# Antibody Fv design against a DUF2141 domain-containing protein

Target, a DUF2141 domain-containing protein from Putridiphycobacter roseus: MSLSFGQLKGEIATDKRPLLQPFDFEIVGSKNAILVFNITVNEKGDVVTCELDKMATTGYSTPNMVKGKNKIKAELKFVADTMYPQFHRGTVTITVQKAD

Starting Fv: VH: EVQLQESGPSLVKPSQTLSLTCSVTGDSIALRRSSWIRKFPGNKLEYMGYIDYDGDTYYHPSLKSRISITRDTSKNQYYLQLNSVTTEDTATYYCASRSGKVWGAGTTVTVSS VL: DIVLTQSPATLSVTPGDSVSLSCRASQSVSNRLHWYQQKSHESPRLLIKYASTLLSGIPSRFSGSGSGTDFTLSINSVETEDFGMYFCQQSYDDPFTFGGGTKLEIK

A model of the two together, with the target as the first chain:
């Protein structure tokens, strides 16, 4: 499993912090979109902040944003290690594919 | 509890290859950056390199031509090979994990004819 | 390579004294500067990560400060168990490097 997918950027990616479990960066939603979220991860590997980056996001809609944010908070988990910063920052890119 | 243990020869002749093993218990090297650090006589520390959880390696530029770090995740072990050693490679060799939170006890290697 | 210069090379003190150890980087390492203690015949022990964050189990008399190029490890009221070598280490850029160390010894 590779952490250099381009879907993760920032300190988390530079430090090559591994995912604790697989995460699917694609979702099905109301319209095609590229959602970019700014995240902070704690030492335990939990995402503790998750906010949309309006400048980097294309195809925004509230349903897609809510779906993407909820998926990140529920499913995106990193390996715990106290050697990572307490506020470990990065961005997550979610691709939304329109359902027919 | 995570434990790291170095093993290998304590004496190596010049021009030979130094080979060391780090055996890890209580953690999986498939999830960690696995490092080798050495301490020279006179208390100078050198970060030799690492093998990351995904198999990527990084080596100190001064060692790049003669160092190799490999692993066997099924045995939870990782390895150091240092080719063409000289007396200047005499040092205590440490394996380390969790970005320096966990260290082995170290093994002293003397390079001498 | 980022050079870390530690000073003084040796610090001779009496238990109960308070001390400060300096680490200077040849270029900014942001807050990616860590402090280790190493006593005779032991492996290094991580004390402080990211300039100022004390690891669990390390006595509160240890503290760290600084960012960029200038960093300080402080020990308030040195105890006999604190004597030994102290190293700073940067994890900002490859290769990761250590300082030359400061020896804390009994006066």
């Amino acid at each position: 499993m590779s952490l250099s997918f381009g879907q993760l950027k920032g300190e988390i990616a530079t430090d090559k912090r591994p995912l604790l479990q697989p995460f699917d960066f694609e979702i099905v939603g109301s319209k095609n979109a590229i959602l970019v979220f700014n995240i902070t991860v704690n030492e335990k590997g939990d995402v503790v902040t998750c906010e949309l980056d309006k400048m980097a996001t294309t195809g925004y809609s509230t349903p897609n944003m809510v779906k993407g944010k909820n998926k990140i908070k529920a499913e995106l988990k990193f390996v715990a290690d106290t050697m990572y910063p307490q506020f470990h920052r990065g961005t997550v890119t979610i691709t939304v594919q329109k359902a027919d | 509890e995570v434990q790291l243990q170095e093993s290998g020869p304590s004496l190596v002749k010049p021009s030979q290859t130094l080979s060391l093993t780090c055996s890890v218990t209580g953690d999986s090297i498939a999830l960690r950056r696995s490092s080798w650090i050495r301490k020279f006589p006179g208390n100078k520390l050198e970060y030799m390199g690492y093998i990351d959880y995904d198999g990527d390696t990084y080596y100190h530029p001064s060692l790049k031509s003669r160092i190799s770090i490999t692993r066997d995740t099924s045995k939870n072990q990782y390895y150091l090979q240092l080719n063409s050693v000289t007396t200047e490679d005499t040092a205590t060799y440490y394996c380390a994990s969790r970005s320096g939170k966990v260290w082995g006890a170290g093994t002293t290697v003397t390079v001498s004819s | 390579d980022i050079v870390l210069t530690q000073s003084p090379a040796t610090l001779s003190v009496t238990p109960g004294d308070s001390v400060s150890l300096s680490c200077r980087a040849s270029q900014s390492v942001s807050n990616r500067l860590h402090w280790y203690q190493q006593k005779s015949h032991e492996s290094p022990r991580l004390l402080i990560k990211y300039a100022s964050t004390l690891l669990s189990g390390i006595p509160s008399r240890f503290s760290g400060s600084g960012s960029g190029t200038d960093f300080t490890l402080s020990i308030n009221s040195v105890e006999t168990e604190d004597f030994g070598m102290y190293f700073c280490q940067q994890s900002y850029d490859d290769p990761f490097t250590f300082g030359g160390g400061t020896k804390l010894e009994i006066k």

The target site consisted mostly of loops: the stretch from V79 to Q86, E43, and a patch comprising M1, L3, K16 and P18. E11 and D15 added a helical, acidic element. Antibody residues carry the prefix VH or VL, unprefixed residues belong to the target, and numbering is sequential along each chain.

All structures were computed, and changes in binding were a model's assessment of each interface, not measurements. Each variant was compared with the reference, the best design up to that point, which was initially the starting Fv.

Variant 1. VH S99Y with VL Y50L ranked worse. In the reference, VH S99 in CDR-H3 lay against M83, while VL Y50 in CDR-L2 hydrogen-bonded to the M83 backbone and rested on Y84 and P85. Leucine lacks both the hydroxyl and the flat ring, and tyrosine may have been too large for the serine's place. The variant could not be placed reliably on the target, so either explanation remained possible.

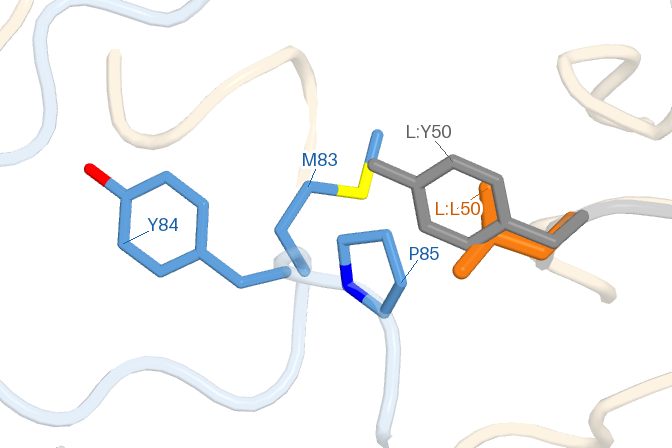
VL Y50L is shown beside M83, Y84 and P85, with the old side chain in gray, the new one in orange and target residues in blue. Only one of the repeated predictions is pictured each time, with dashes for its possible hydrogen bonds; some don't hold up in repeat predictions, and the text doesn't count them.

Variant 2. VH R32K with VH R98N left predicted affinity about the same, and neither mutation was kept. In CDR-H1, lysine reproduced arginine's salt bridge to D81 and hydrogen bond to the A80 backbone, suggesting that either cation could serve. In CDR-H3, asparagine stayed against D81 and also reached M83. Elsewhere, VH D52 gained a salt bridge to K16, but VH K101 lost its hydrogen bond to T82, and VL H34 and VL K49 came away from M83.

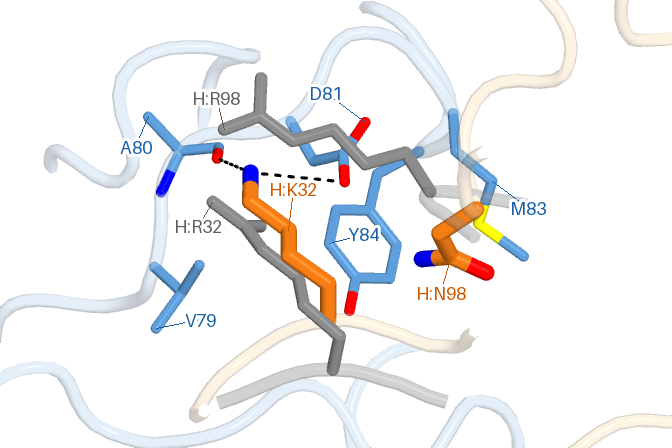
VH R32K and VH R98N are shown with target A80, D81 and M83.

Variant 3. Pairing VH R32K with VL R32N was predicted to diminish binding. VL R32 in CDR-L1 had formed a salt bridge to D15, which a short, neutral asparagine cannot supply. No dependable complex emerged, but because VH R32K had been tolerated in variant 2, the lost VL charge was the likelier cause.

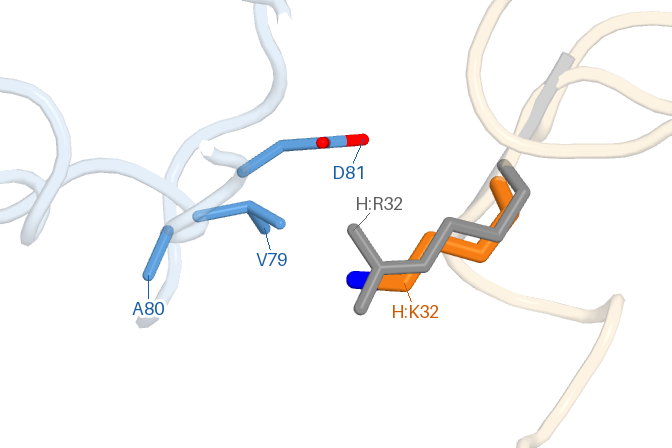
VH R32K is overlaid on the reference pose near target V79, A80 and D81.

Variant 4. Predicted affinity was lower for VH D52A with VH Y53F, both in CDR-H2. VH D52 had only grazed K16, whereas VH Y53 had nestled against L3, K16 and P18 and hydrogen-bonded to the K16 backbone. Phenylalanine retains the ring without the hydroxyl, so losing that bond may have mattered. The binding geometry was uncertain, however, and the alanine could also have contributed.

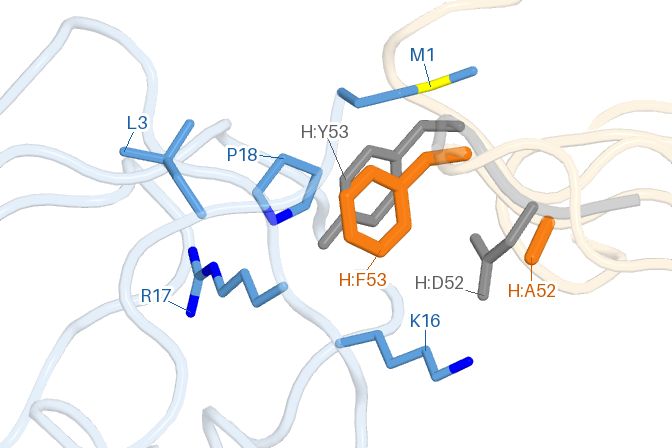
VH Y53F and VH D52A are shown beside target L3, K16 and P18.

Variant 5. The combination of VH D52F and VL R32Y ranked worse. The first mutation replaced an acid at the fringe of K16 with a ring, and the second removed the positive partner of D15. The model settled on no clear arrangement, though the result agreed with variant 3 in suggesting that the acidic helix favored a cation opposite it.

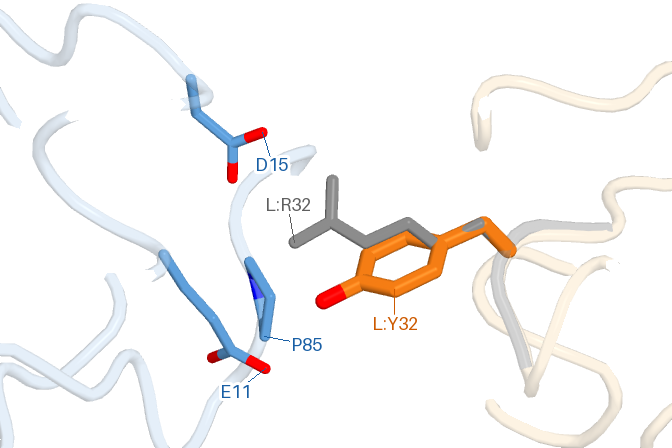
VL R32Y is superimposed on the reference pose with target E11, D15 and P85.

Variant 6. VH S99M with VL Y50L lowered predicted affinity. As in variant 1, the small serine next to M83 was enlarged and the tyrosine serving M83, Y84 and P85 was removed, again without a trustworthy placement. Flexible methionine did not rescue the pairing. That cast suspicion on the shared VL Y50L, although crowding at VH position 99 could not be excluded.

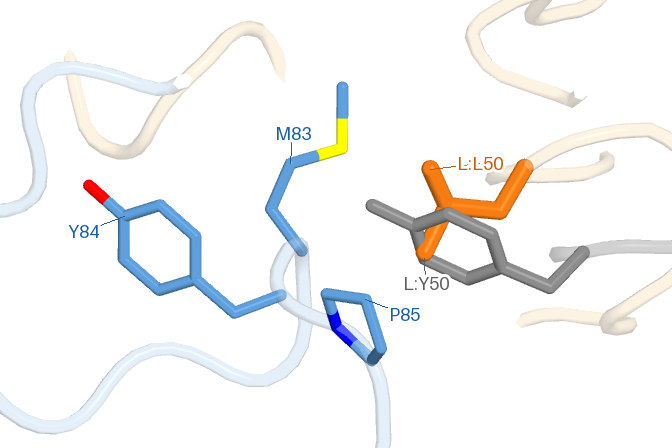
VL Y50L is shown against target M83, Y84 and P85.

Variant 7. Together, VH Y53N and VH K101R were predicted to diminish binding. Asparagine is small and polar, and probably could not cover L3, K16 and P18 as the tyrosine ring had. In CDR-H3, arginine preserved the charge of VH K101 but changed the group that had hydrogen-bonded to T82. The predicted complex was too uncertain to show what either new residue did.

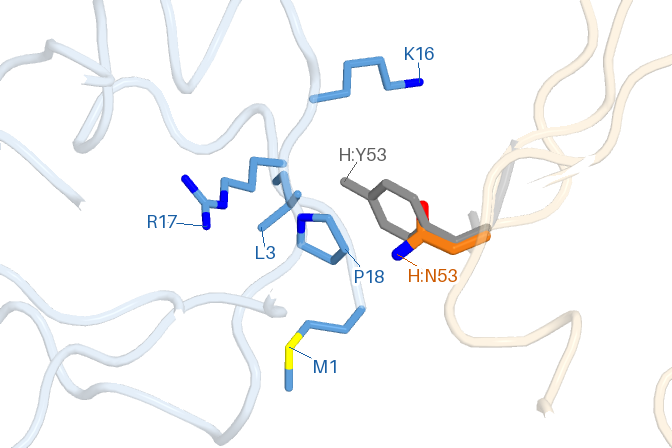
VH Y53N is laid onto the reference pose beside target L3, K16 and P18.

Variant 8. VH L31I with VH D52F ranked better and became the reference. In CDR-H1, leucine had only skimmed P18 and V79, whereas isoleucine packed against M1. Phenylalanine settled against K16, plausibly using the lysine's hydrocarbon stem while VH D54 and VH D56 satisfied its charge. VH R32 added packing with D81 and VL R32 gained a salt bridge to E11. In exchange, VH K101 lost its bond to T82, and VL H34 and VL L46 left M83. Neither mutation was tested alone, but the result suggested that VL R32Y had been the liability in variant 5.

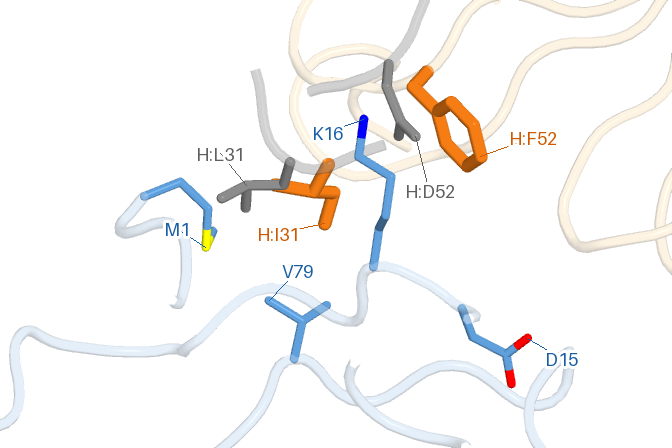
VH L31I and VH D52F are shown with target M1, K16 and V79.

Variant 9. VH F52Q with VL K49Y ranked far worse than the new reference. Although a framework residue, VL K49 had formed a salt bridge to E43 and hydrogen bonds to the backbone of T82 and Y84. A neutral, bulky tyrosine was unlikely to reproduce that network, and glutamine removed the ring beside K16. No reliable binding mode was found.

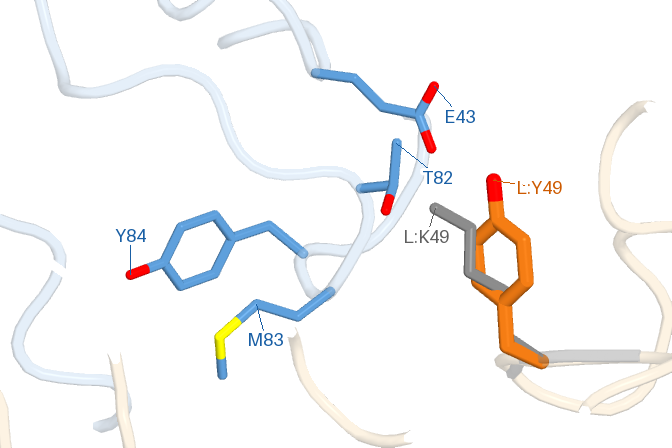
VL K49Y is overlaid on the reference pose among target E43, T82 and Y84.

Variant 10. Predicted affinity was much lower with VH D54E and VH R98F. VH D54 had touched L3 and paired with the charge of K16, and VH R98 had lain against D81. Glutamate's extra methylene may have misplaced the charge, while phenylalanine would be a poor neighbor for an acid. Without a credible complex, the effects could not be separated.

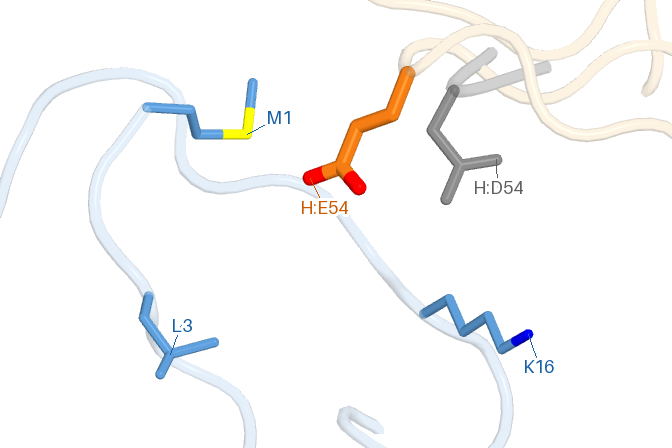
VH D54E is shown near target M1, L3 and K16.

Variant 11. VH R32L with VH S99V was predicted to diminish binding sharply. Unlike the lysine of variant 2, a leucine side chain could offer neither the salt bridge to D81 nor the hydrogen bond to the A80 backbone. That loss seemed a likely cause, although the geometry was unresolved and branched valine might also have crowded M83.

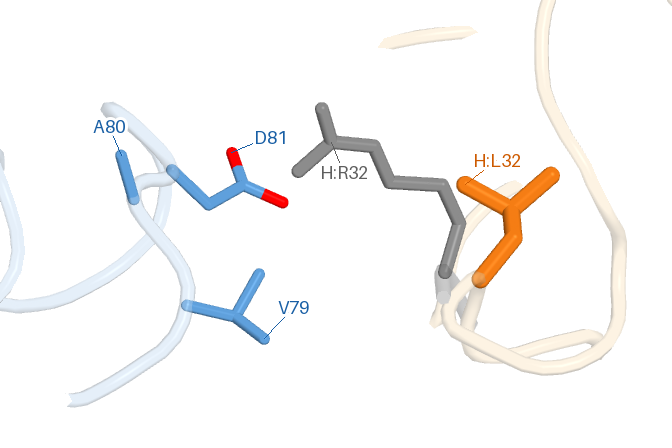
VH R32L is shown beside target V79, A80 and D81.

Variant 12. With VH F52S and VL Y50Q, the Fv ranked far worse. Both mutations exchanged aromatic rings for smaller polar groups, at K16 and at Y84 and P85 respectively. Glutamine can donate a hydrogen bond, but probably could not replace the broad surface that tyrosine had offered. The model could not position this variant with any certainty.

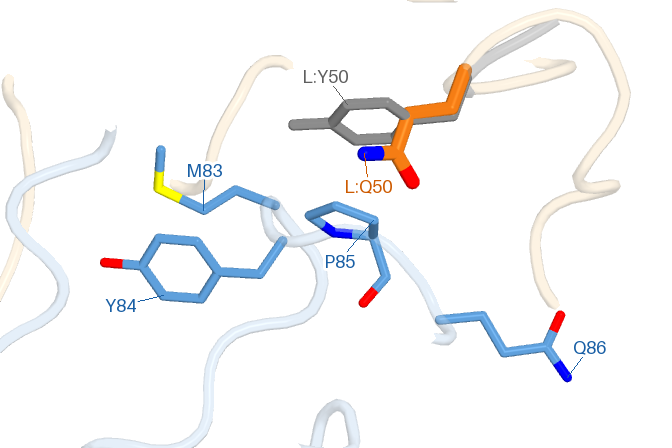
VL Y50Q is superimposed on the reference pose along target M83, Y84, P85 and Q86.

Variant 13. VH F52E with VL R32Y gave a far lower predicted affinity. VL R32 had by then been forming salt bridges to E11 and D15, which tyrosine could not maintain. Glutamate might in principle have paired with K16, but it sacrificed the ring and added charge to an already acidic loop. No convincing complex was available to check either idea.

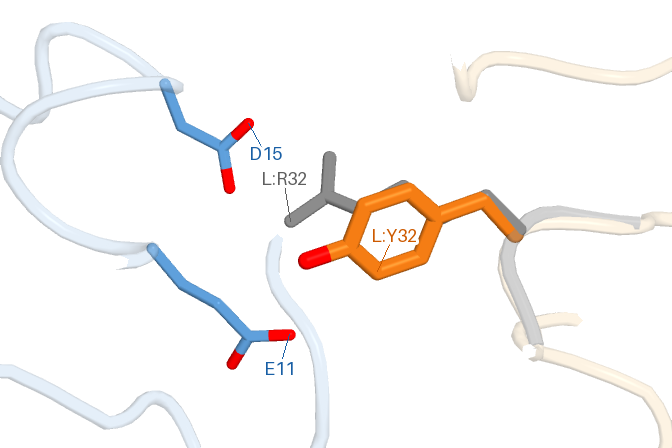
VL R32Y is laid onto the reference pose opposite target E11 and D15.

Variant 14. VH K101H with VL F96L was predicted to boost binding greatly, and both mutations joined the reference. Where lysine had only brushed T82, histidine hydrogen-bonded to its backbone and side chain and packed against T82 and M83. A compact ring with polar nitrogens appeared to suit this loop. VH R33 gained a hydrogen bond to the D15 backbone and VL T53 met Q86, while VH Y53 lost its L3 contact and its bond to the K16 backbone. VL position 96 in CDR-L3 made no persistent target contact before or after. Histidine was thus the more visible explanation, but an indirect effect of leucine remained possible.

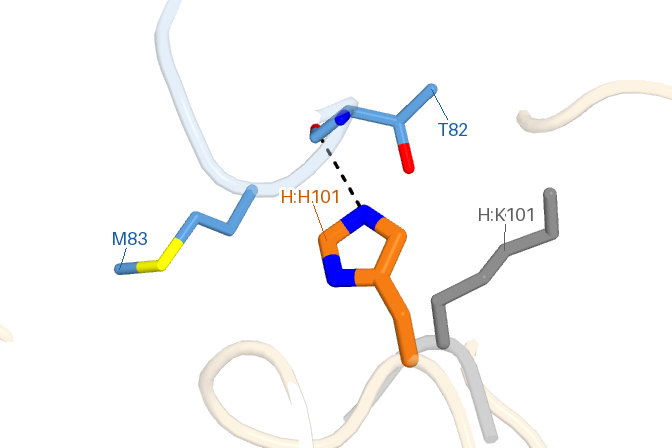
VH K101H is shown with target T82 and M83.

Variant 15. Against the updated reference, VH I31M with VH D54L ranked far worse. Leucine removed an acid that had formed a salt bridge to K16, and the longer methionine may have fitted M1 and V79 less well than isoleucine. The lost charge was a plausible cause, though the new contacts could not be modelled reliably.

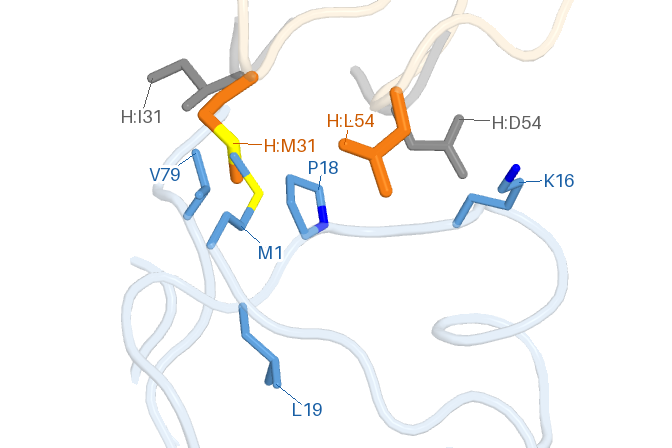
VH I31M and VH D54L are overlaid on the reference pose near target M1, K16 and V79.

Variant 16. VH Y53E with VH H101M left predicted affinity much lower. Glutamate put a charge where tyrosine had covered M1, K16 and P18, a largely nonpolar surface apart from the lysine's tip. Methionine could not reproduce histidine's hydrogen bonding to T82. Either change might have explained why no well-defined complex emerged.

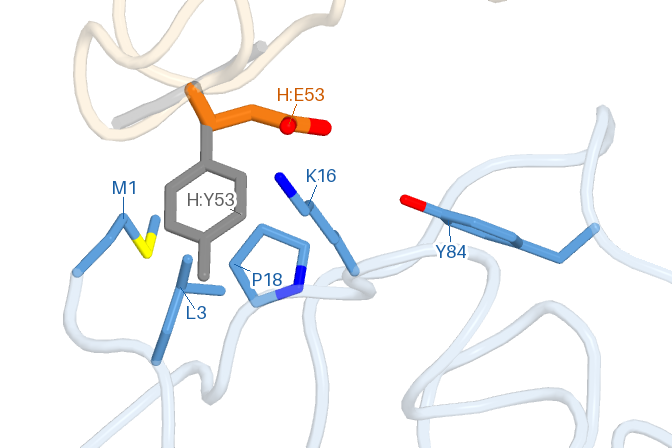
VH Y53E is shown beside target M1, K16 and P18.

Variant 17. VH I31Y with VL K49G was predicted to diminish binding severely. Tyrosine may have been too bulky for the place beside M1 and V79, and glycine deleted the side chain that had linked E43, T82 and Y84. The placement was again doubtful, but together with variant 9 the result was consistent with an important role for VL K49.

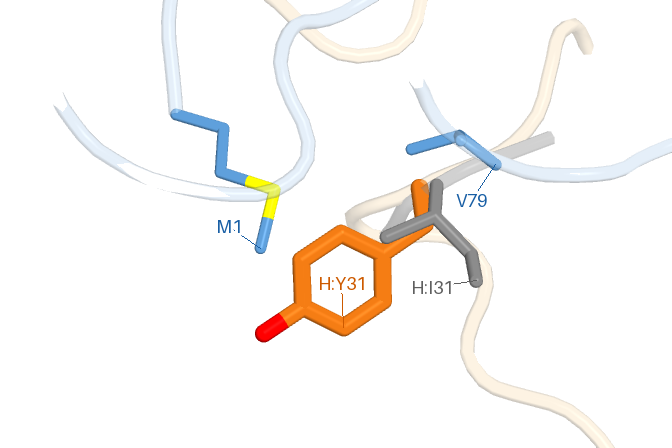
VH I31Y is superimposed on the reference pose next to target M1 and V79.

The best design was variant 14, which carried VH L31I, VH D52F, VH K101H and VL F96L. It ranked far better than the starting Fv, and its interface was predicted with moderate confidence.

Final Fv: VH: EVQLQESGPSLVKPSQTLSLTCSVTGDSIAIRRSSWIRKFPGNKLEYMGYIFYDGDTYYHPSLKSRISITRDTSKNQYYLQLNSVTTEDTATYYCASRSGHVWGAGTTVTVSS VL: DIVLTQSPATLSVTPGDSVSLSCRASQSVSNRLHWYQQKSHESPRLLIKYASTLLSGIPSRFSGSGSGTDFTLSINSVETEDFGMYFCQQSYDDPLTFGGGTKLEIK

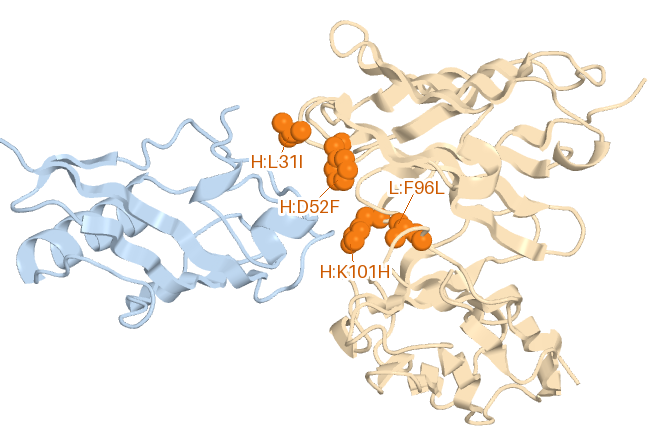
The whole final complex is shown with the target in pale blue, the Fv in pale orange and the side chains that differ from the start as orange spheres.

Because mutations always came in pairs, the target's preferences at single positions remained inferences. The predictions favored cations facing its acids: VH R32 at D81, where lysine also appeared acceptable, VL R32 at E11 and D15, and the framework residue VL K49 at E43. Around K16 they favored the acids VH D54 and VH D56 together with the rings of VH F52 and VH Y53, with the branched, nonpolar VH I31 against M1 and V79. Along the loop from T82 to P85, they preferred rings able both to pack and to hydrogen-bond, namely VH H101 and VL Y50, alongside a small VH S99. The changes to avoid, on these predictions, were combinations that neutralized those salt bridges, replaced the contacting rings with non-aromatic side chains, or added bulk at VH positions 31 and 99.